A nanobody against a flavodoxin domain-containing protein

The target, a flavodoxin domain-containing protein from a Candidatus Aminicenantes bacterium: MRRRDFFKTSLLAGGSLILAEKSYGLKFFPHPSKHKWAVIFGTRYGSNRDAAIWISEGMGAVADVFDARENPDLSSFDYLIIGSGIYYGRIAEPLEALIKRNVSLFSKKVKAVFVVCGAGGTERANQYLDQLAKLCEAEPAAKRSFPGRITKRLLSPEDFKLLEEFYKKRNQPFEDYDNLIRKDCLQFGEEILKKVSG

The starting nanobody: QVKLEESGGGLVQAGRSLRLSCAASEHIDSFALVGWFRQAPGKERESVAVIVVRLDKTSYADSVKGRFTISRDNAKKTLYLQMNSLKPEDTAVYYCAAKRLMGRGTFSWGQGTQVTVSS

Predicted structure:
């Protein structure tokens, strides 16, 4: 069902300027969905931000994109897509906190999850997709992991040392790399729309 | 703040053509979505033609397919709508719009340009 009215007038009446503004529902041609979508990501170094943007572009730019650190109010969205980096086996802390504070909303609205991580694109990353879906208490219609990237100069000192030890322990060089492919994220955006009718 | 300014509207006979331009304060390729929308009196504003910029994918309302063409010139910061075979039903105020993805996806809008198609 299409909403014809969007009110920008404020649920913020308790201390903010109230803008008595009426926004009609826009019909985008070809708008791939009648629903309001958001992508919320957790990231330390930006890979999941880029993936989130590219996923929305693959959906015809229908999804608004939010950083979990901003603690966005997601109540006005119909469907959510949730994505995170994986840091020593865990999803990004700001995203985890946002989900835990709002489990009922995520359980109802999450339709897809993704991760961008070193194991992305392999079967080993499925555990993280399952972890994220379980945290949301959701059964997403679509799940995808993407290979990640490392830019050593951007790493915190703590992350640098831990990754350096990780690669040394495995007798592998610790080098910059970027295996995150925009086309794969665009294709996942298209998949989400195909799997989640209307 | 993004500024969008439409031009090229006017009164035109049915069957004729008109080209709308939208001058933007920023390069068109800096947006995720750009497009032309229209609003006839007493009707809701509707999309006419859009470009998903990163995909370079254009899309049209069924009522204008084959007659209208959206295009852009990123160097000139300009979005265009070529309107051929105009019909009285195309009479509306035409708006240029642009949108980014980060945060709530509000469109930036121009002030609009009137297109009137006479029988």
């Amino acid at each position: 069902m299409r909403r014809r009215d969007f009110f920008k007038t404020s649920l913020l009446a308790g201390g903010s300027l109230i803008l008595a503004e009426k926004s009609y529902g826009l019909k985008f041609f070809p708008h791939p969905s009648k629903h309001k979508w958001a992508v919320i990501f957790g990231t330390r170094y930006g890979s999941n931000r880029d993936a989130a943007i590219w996923i929305s572009e693959g959906m015809g730019a229908v999804a608004d994109v939010f950083d979990a650190r901003e603690n966005p109010d997601l109540s006005s969205f119909d469907y959510l897509i949730i994505g995170s980096g994986i840091y020593y086996g865990r999803i990004a802390e700001p995203l985890e906190a946002l989900i835990k504070r709002n489990v009922s909303l995520f359980s109802k609205k999450v339709k897809a999850v993704f991760v961008v991580c070193g194991a992305g694109g392999t079967e080993r990353a499925n555990q993280y997709l399952d972890q994220l879906a379980k945290l949301c208490e959701a059964e997403p219609a679509a799940k995808r992991s993407f290979p990640g990237r490392i830019t050593k100069r951007l790493l915190s000192p703590e992350d640098f040392k831990l990754l350096e030890e990780f690669y040394k322990k495995r007798n592998q060089p610790f080098e910059d790399y970027d295996n995150l492919i925009r086309k794969d994220c665009l294709q996942f955006g298209e998949e989400i729309l195909k799997k989640v009718s209307g | 703040q993004v500024k969008l300014e439409e031009s090229g509207g006017g009164l035109v006979q049915a069957g004729r053509s008109l080209r709308l331009s939208c001058a933007a304060s920023e390069h068109i390729d800096s947006f995720a979505l750009v497009g032309w929308f229209r609003q006839a009196p007493g009707k809701e504003r509707e999309s006419v033609a859009v470009i998903v910029v990163r995909l370079d994918k254009t899309s049209y309302a069924d009522s204008v397919k084959g007659r209208f063409t959206i295009s852009r010139d990123n160097a000139k910061k300009t979005l265009y709508l070529q309107m051929n075979s105009l019909k009285p039903e195309d009479t509306a105020v035409y708006y240029c719009a642009a949108k980014r993805l980060m945060g709530r996806g509000t469109f930036s809008w121009g002030q609009g340009t009137q297109v009137t198609v006479s029988s």

Residues are numbered sequentially along each chain, without an antibody numbering scheme. All structures and binding effects here are predicted from computer models, not measured.

The nanobody's CDR3 lies along a target strand carrying D64, V65 and F66. Binder L101 and G103 hydrogen-bond to V65, backbone to backbone, while binder L101 and M102 cover a hydrophobic patch that includes target F41, I53 and A61. CDR2 meets the target's loop residue G60 and helical residues E57, R182 and L186. The framework rests against target L26, F28 and F29.

Each step is compared with the parent sequence, the best design up to that point. Substitutions are always in the binder.

Step 1. With V to F at position 52, predicted engagement of the target wanes sharply. Binder V52, in CDR2, sits against target G60, and the variant has no reliable pose. Glycine lets a partner come close to the backbone, which probably leaves room for valine but not for a phenyl ring.

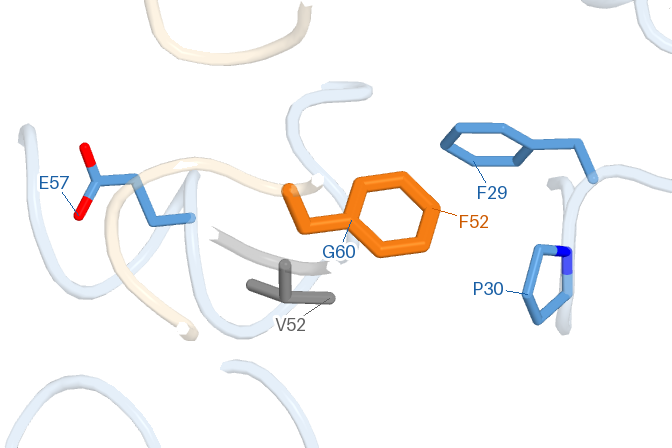
V to F at position 52 near target F29, P30, E57 and G60, with the old side chain gray, the new one orange and target residues blue. The close-ups each come from a single predicted structure, whose polar contacts are dashed; a bond that most other predictions lack is treated as absent in the text.

Step 2. The substitution L to F at position 33 is predicted to be strongly destabilizing for binding. This CDR1 leucine only grazes target A61, yet with phenylalanine the model cannot place the binder with confidence. The gap may be too narrow for a rigid ring.

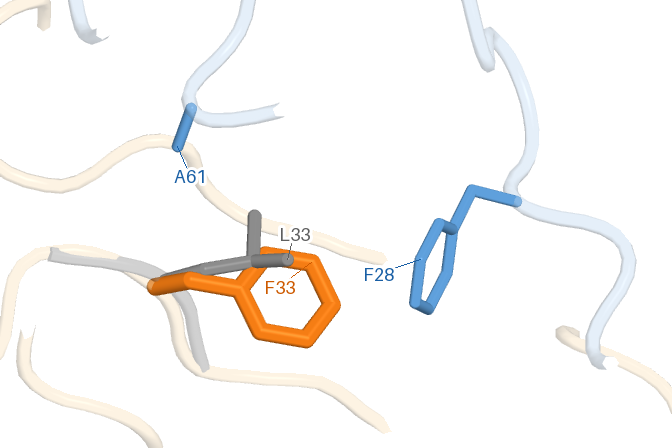
L to F at position 33, overlaid on the parent's pose, with target F28 and A61.

Step 3. Combining L to I at position 55 with R to G at position 104 gives an improved binder in the prediction. In CDR2, isoleucine keeps leucine's hydrophobic contact with target L186. In CDR3, arginine lies against target F66 and hydrogen-bonds to D73 and S76, whereas glycine merely brushes D64 and F66.

Three other CDR3 hydrogen bonds disappear, while binder S47, R54 and W109 gain contacts with target F29, R182 and Y24, respectively. Glycine may let the loop settle differently, but the two effects cannot be separated. Both substitutions enter the parent sequence.

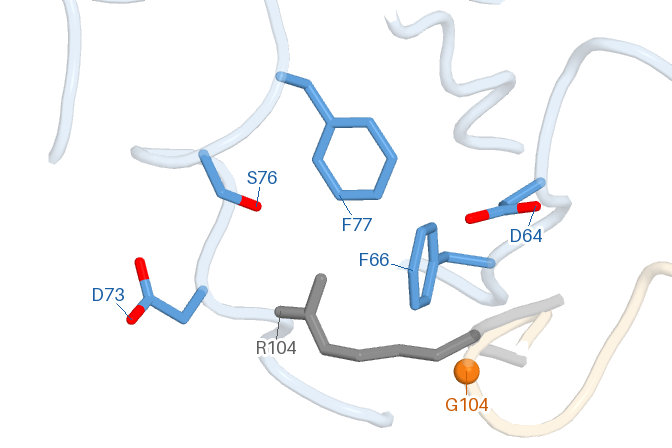
R to G at position 104, with target D64, F66, D73, S76 and F77.

Step 4. Modeled together, R to F at position 54 and M to R at position 102 appear to impair binding severely. In the parent, binder R54 rests on target E57 and its backbone hydrogen-bonds to R182, while binder M102 lies against target F41, R49 and V65. No credible pose remains. Arginine at 102 would bring a charge into a largely hydrophobic patch beside another arginine, though the ring at 54 could equally be responsible.

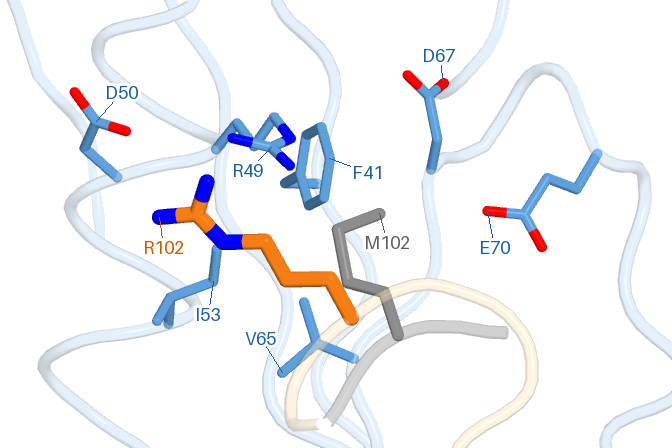
M to R at position 102, overlaid on the parent's pose, with target residues including F41, R49, I53 and V65.

Step 5. In a word, the prediction for L to I at position 101, M to F at position 102 and F to Y at position 107 is worse. Residue 101 keeps target V65 but loses I53, S56 and A61. Residue 102 trades target F41 for I53, and neither ring at 107 makes a lasting contact. The binder shifts, gaining a hydrogen bond to target A61 but losing packing on F29 and Y24. Poorer coverage of the hydrophobic patch may explain the decline.

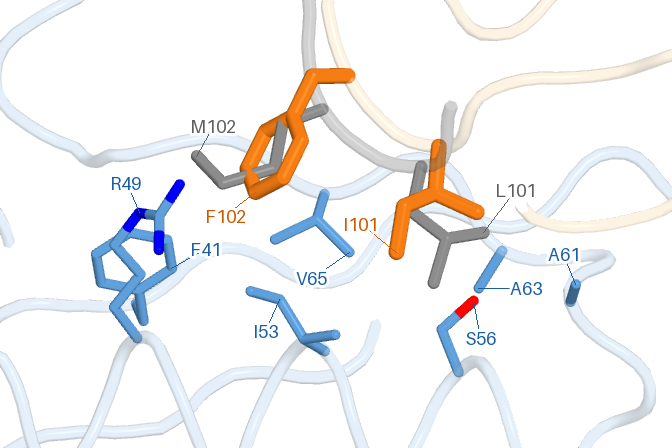
L to I at position 101 and M to F at position 102, with target residues including F41, I53, A61 and V65.

Step 6. With R to Y at position 54, the binder is expected to bind much less strongly. No dependable pose is found to preserve the contacts with target E57 and R182. Here an aromatic residue at 54 is tested alone, and the result suggests that a stiff, broad ring fits poorly beside these helical residues.

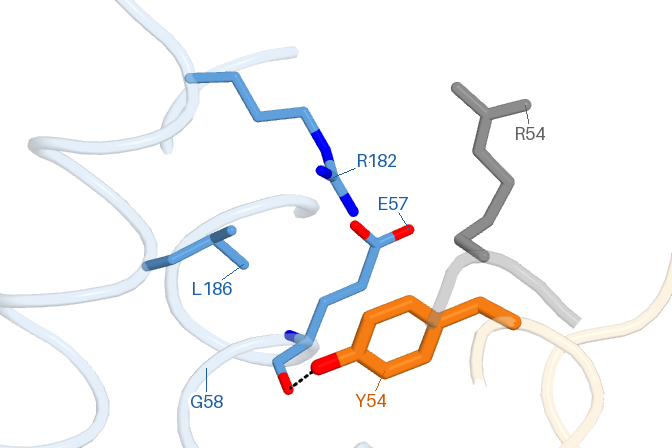
R to Y at position 54, with target E57, G58, R182 and L186.

Step 7. Predicted engagement persists about unchanged with R to G at position 54, K to R at position 99 and L to F at position 101. Glycine loses the packing on target E57 but keeps the backbone hydrogen bond to R182, which needs no side chain. Arginine at 99 retains lysine's salt bridge with target D64 and adds a hydrogen bond to the A61 backbone. Phenylalanine keeps leucine's contacts and also reaches target E57. Gains and losses may cancel, and the parent sequence stays.

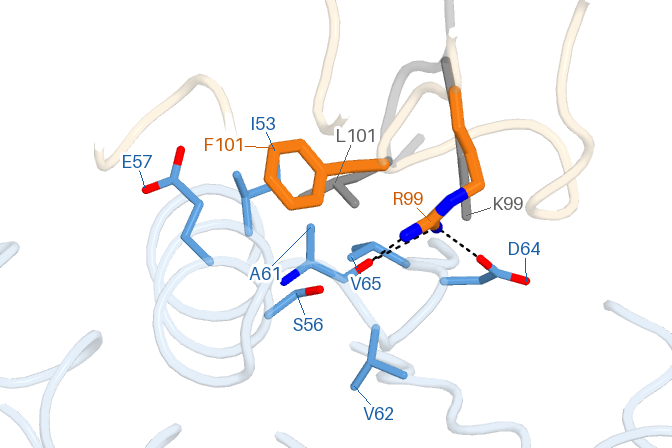
L to F at position 101 and K to R at position 99, with target residues including I53, E57, A61, D64 and V65.

Step 8. The combination of L to F at position 33, L to I at position 101 and G to R at position 105 is computed to destabilize binding greatly. Residue 33 still skims target A61, residue 101 loses S56, and arginine at 105 hardly meets D64, just like the glycine. The pose moves, adding hydrogen bonds to target A61 and V65 but taking binder M102 off target R49. These contacts do not explain so large a drop, though step 2 makes the ring at 33 a suspect.

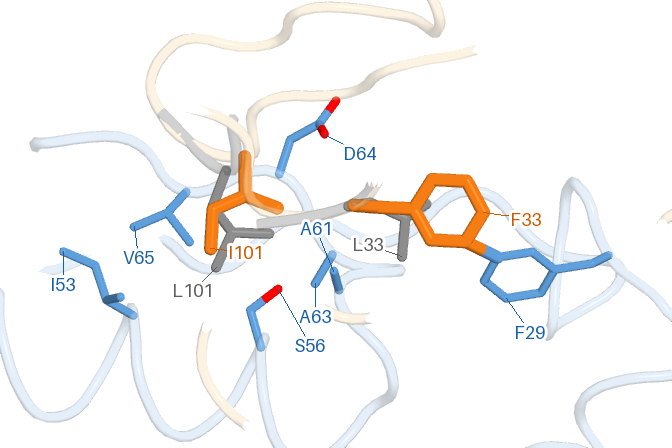
L to I at position 101 and L to F at position 33, with target residues including F29, I53, A61 and V65.

Step 9. For R to K at position 54, the predicted verdict is an improved binder. Lysine keeps both the packing on target E57 and the backbone hydrogen bond to R182. Binder S59 and W109 lose contacts with target F29 and Y24, so the contacts alone do not account for the gain. A slimmer, flexible cation may sit more easily between the acidic E57 and the basic R182. The parent sequence now carries K54.

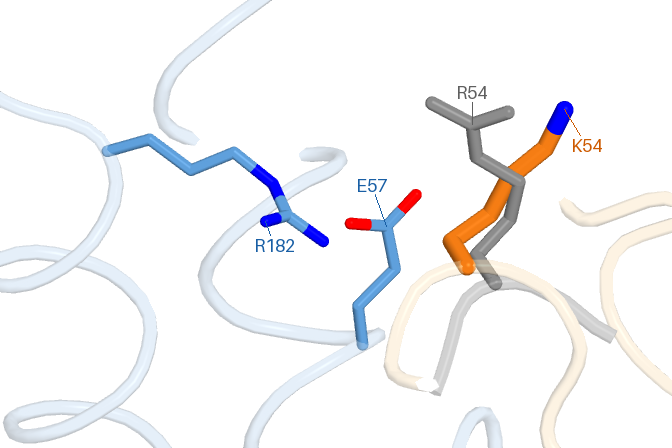
R to K at position 54, with target E57 and R182.

Step 10. Modeling L to I at position 101, T to E at position 106 and F to G at position 107 suggests enhanced binding. Isoleucine gives up target S56 but holds I53, A61 and V65. Residue 106 goes from brushing target A20 to brushing G25, and residue 107 loses its packing on F28. The binder repositions, releasing contacts with target F29 and P30, while binder G103 regains its backbone hydrogen bond to target V65.

A more flexible CDR3 may pair better with the strand. No single substitution can be credited, and I101 also appears in the poorer variants of steps 5 and 8. All three are carried forward.

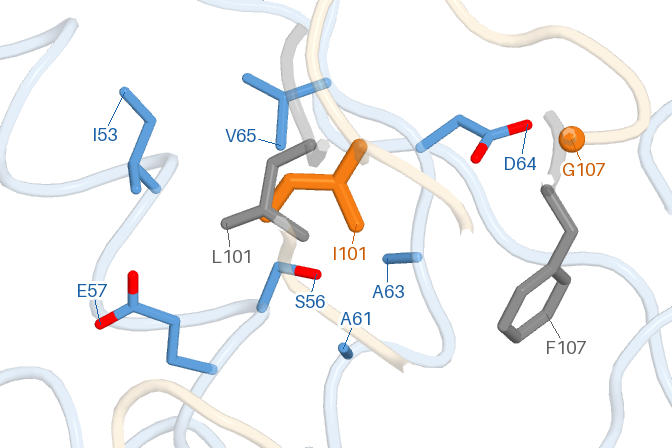
L to I at position 101 and F to G at position 107, with target residues including I53, S56, A61 and V65.

Step 11. The prediction for K to R at position 57 comes down to much worse. This CDR2 lysine has no consistent contact with the target, yet arginine leaves the model without a convincing pose. The charge is conserved, and the contacts offer no explanation.

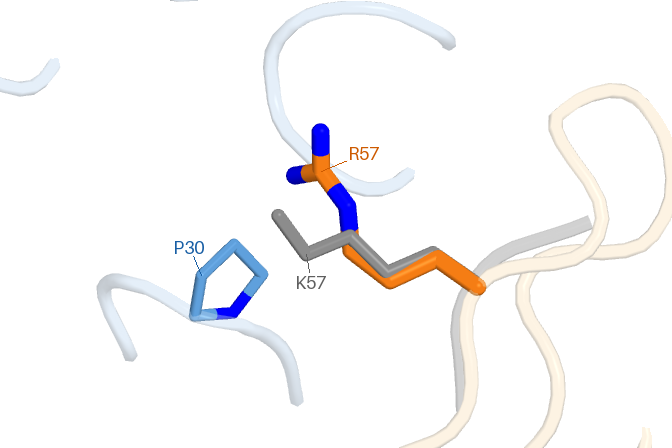
K to R at position 57, overlaid on the parent's pose, with target P30.

Step 12. Given L to I at position 33, G to E at position 103 and G to S at position 104, the binder is predicted to bind far less strongly. In the parent, binder L33 now packs against target F28 and A61, binder G103 pairs with the target V65 backbone, and binder G104 skims the same strand. The variant has no trustworthy pose. Replacing both glycines could restrict the loop, but altered branching at 33 may also matter.

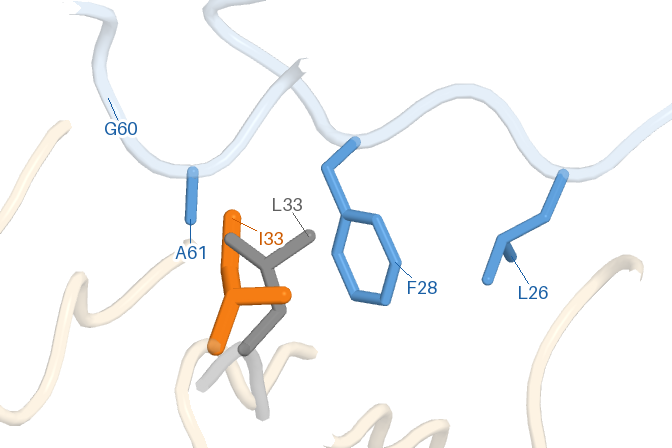
L to I at position 33, with target L26, F28, G60 and A61.

Step 13. Computed engagement falls steeply with G to E at position 104. The glycine lightly touches target D64, V65 and F66, and glutamate yields no reliable placement. Since the starting design accommodates arginine here, size alone is an unlikely cause. Repulsion from the target's acidic D64 is more plausible.

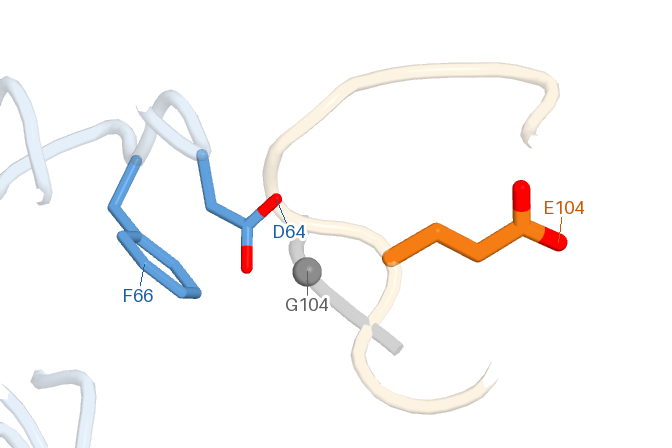
G to E at position 104, overlaid on the parent's pose, with target D64 and F66.

Step 14. The substitution K to Y at position 57 is predicted to be heavily destabilizing for binding. The lysine has no stable contact to lose, but the tyrosine variant cannot be positioned with confidence. Step 11 keeps the charge and fares similarly, so charge loss is not a sufficient explanation.

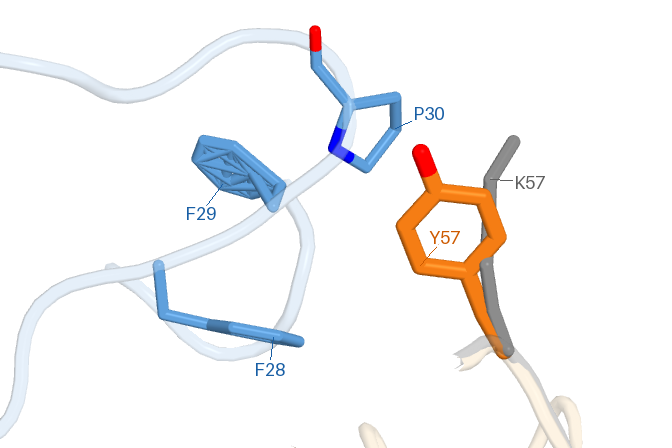
K to Y at position 57, overlaid on the parent's pose, with target F28, F29 and P30.

Step 15. With K to W at position 57, the model gives a badly impaired binder, again without a credible pose. Arginine, tyrosine and tryptophan are all bulkier than lysine, so crowding or a distorted CDR2 is possible, although the contacts establish neither.

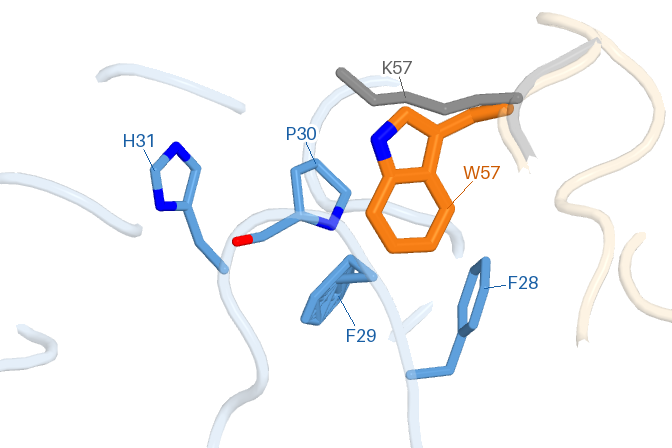
K to W at position 57, overlaid on the parent's pose, with target F28, F29, P30 and H31.

Step 16. When I to W at position 51 and R to Y at position 100 are modeled, they appear to impair binding. Neither residue at 51, in CDR2, holds a target contact, and tyrosine at 100, in CDR3, loses arginine's faint touch on target D64. The pose shifts, bringing binder W109 onto target F29. The effect may be indirect, through loop shape or the loss of a positive charge near D64.

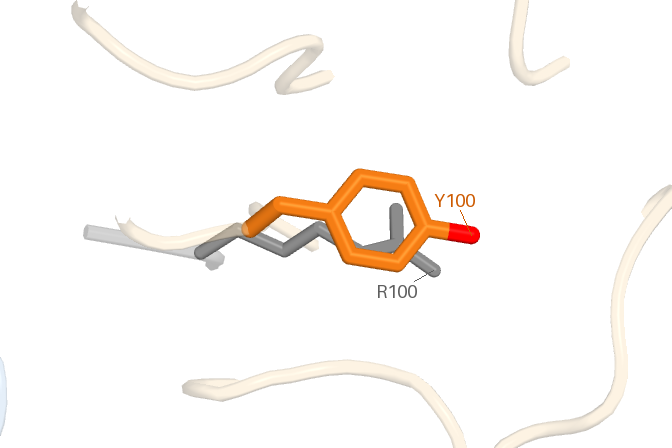
R to Y at position 100, with no target residue close enough to be drawn.

The best design overall is the one from step 10: QVKLEESGGGLVQAGRSLRLSCAASEHIDSFALVGWFRQAPGKERESVAVIVVKIDKTSYADSVKGRFTISRDNAKKTLYLQMNSLKPEDTAVYYCAAKRIMGGGEGSWGQGTQVTVSS

It carries K54, I55, I101, G104, E106 and G107, has a confidently modeled interface, and is predicted to bind far better than the starting nanobody.

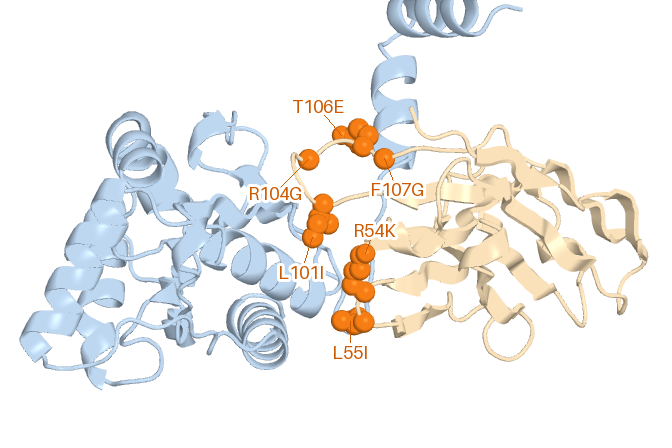
The final complex, with the target pale blue, the binder pale orange and side chains that differ from the start as orange spheres.

On this target, the predictions favor a CDR3 that pairs with the V65 backbone through binder positions 101 and 103. Hydrophobic side chains at 101 and 102, here isoleucine and methionine, cover target F41, I53, A61 and V65, and a cation at 99 meets target D64. Glycines at 104 and 107 belong to the best design, though neither is tested alone.

In CDR2, they favor a compact valine at 52 against target G60, lysine at 54 beside E57 and R182, and an aliphatic residue at 55 on L186. Binder L33 fits against target F28 and A61, while framework F37, R45 and W109 hold the target's Y24 and L26 region.

The predictions argue against aromatic rings at binder positions 33, 52 and 54, glutamate at 104, and anything bulkier than lysine at 57, even though that residue makes no lasting contact. Charged residues at 102 and 103 are also doubtful, though they are tested only alongside other substitutions.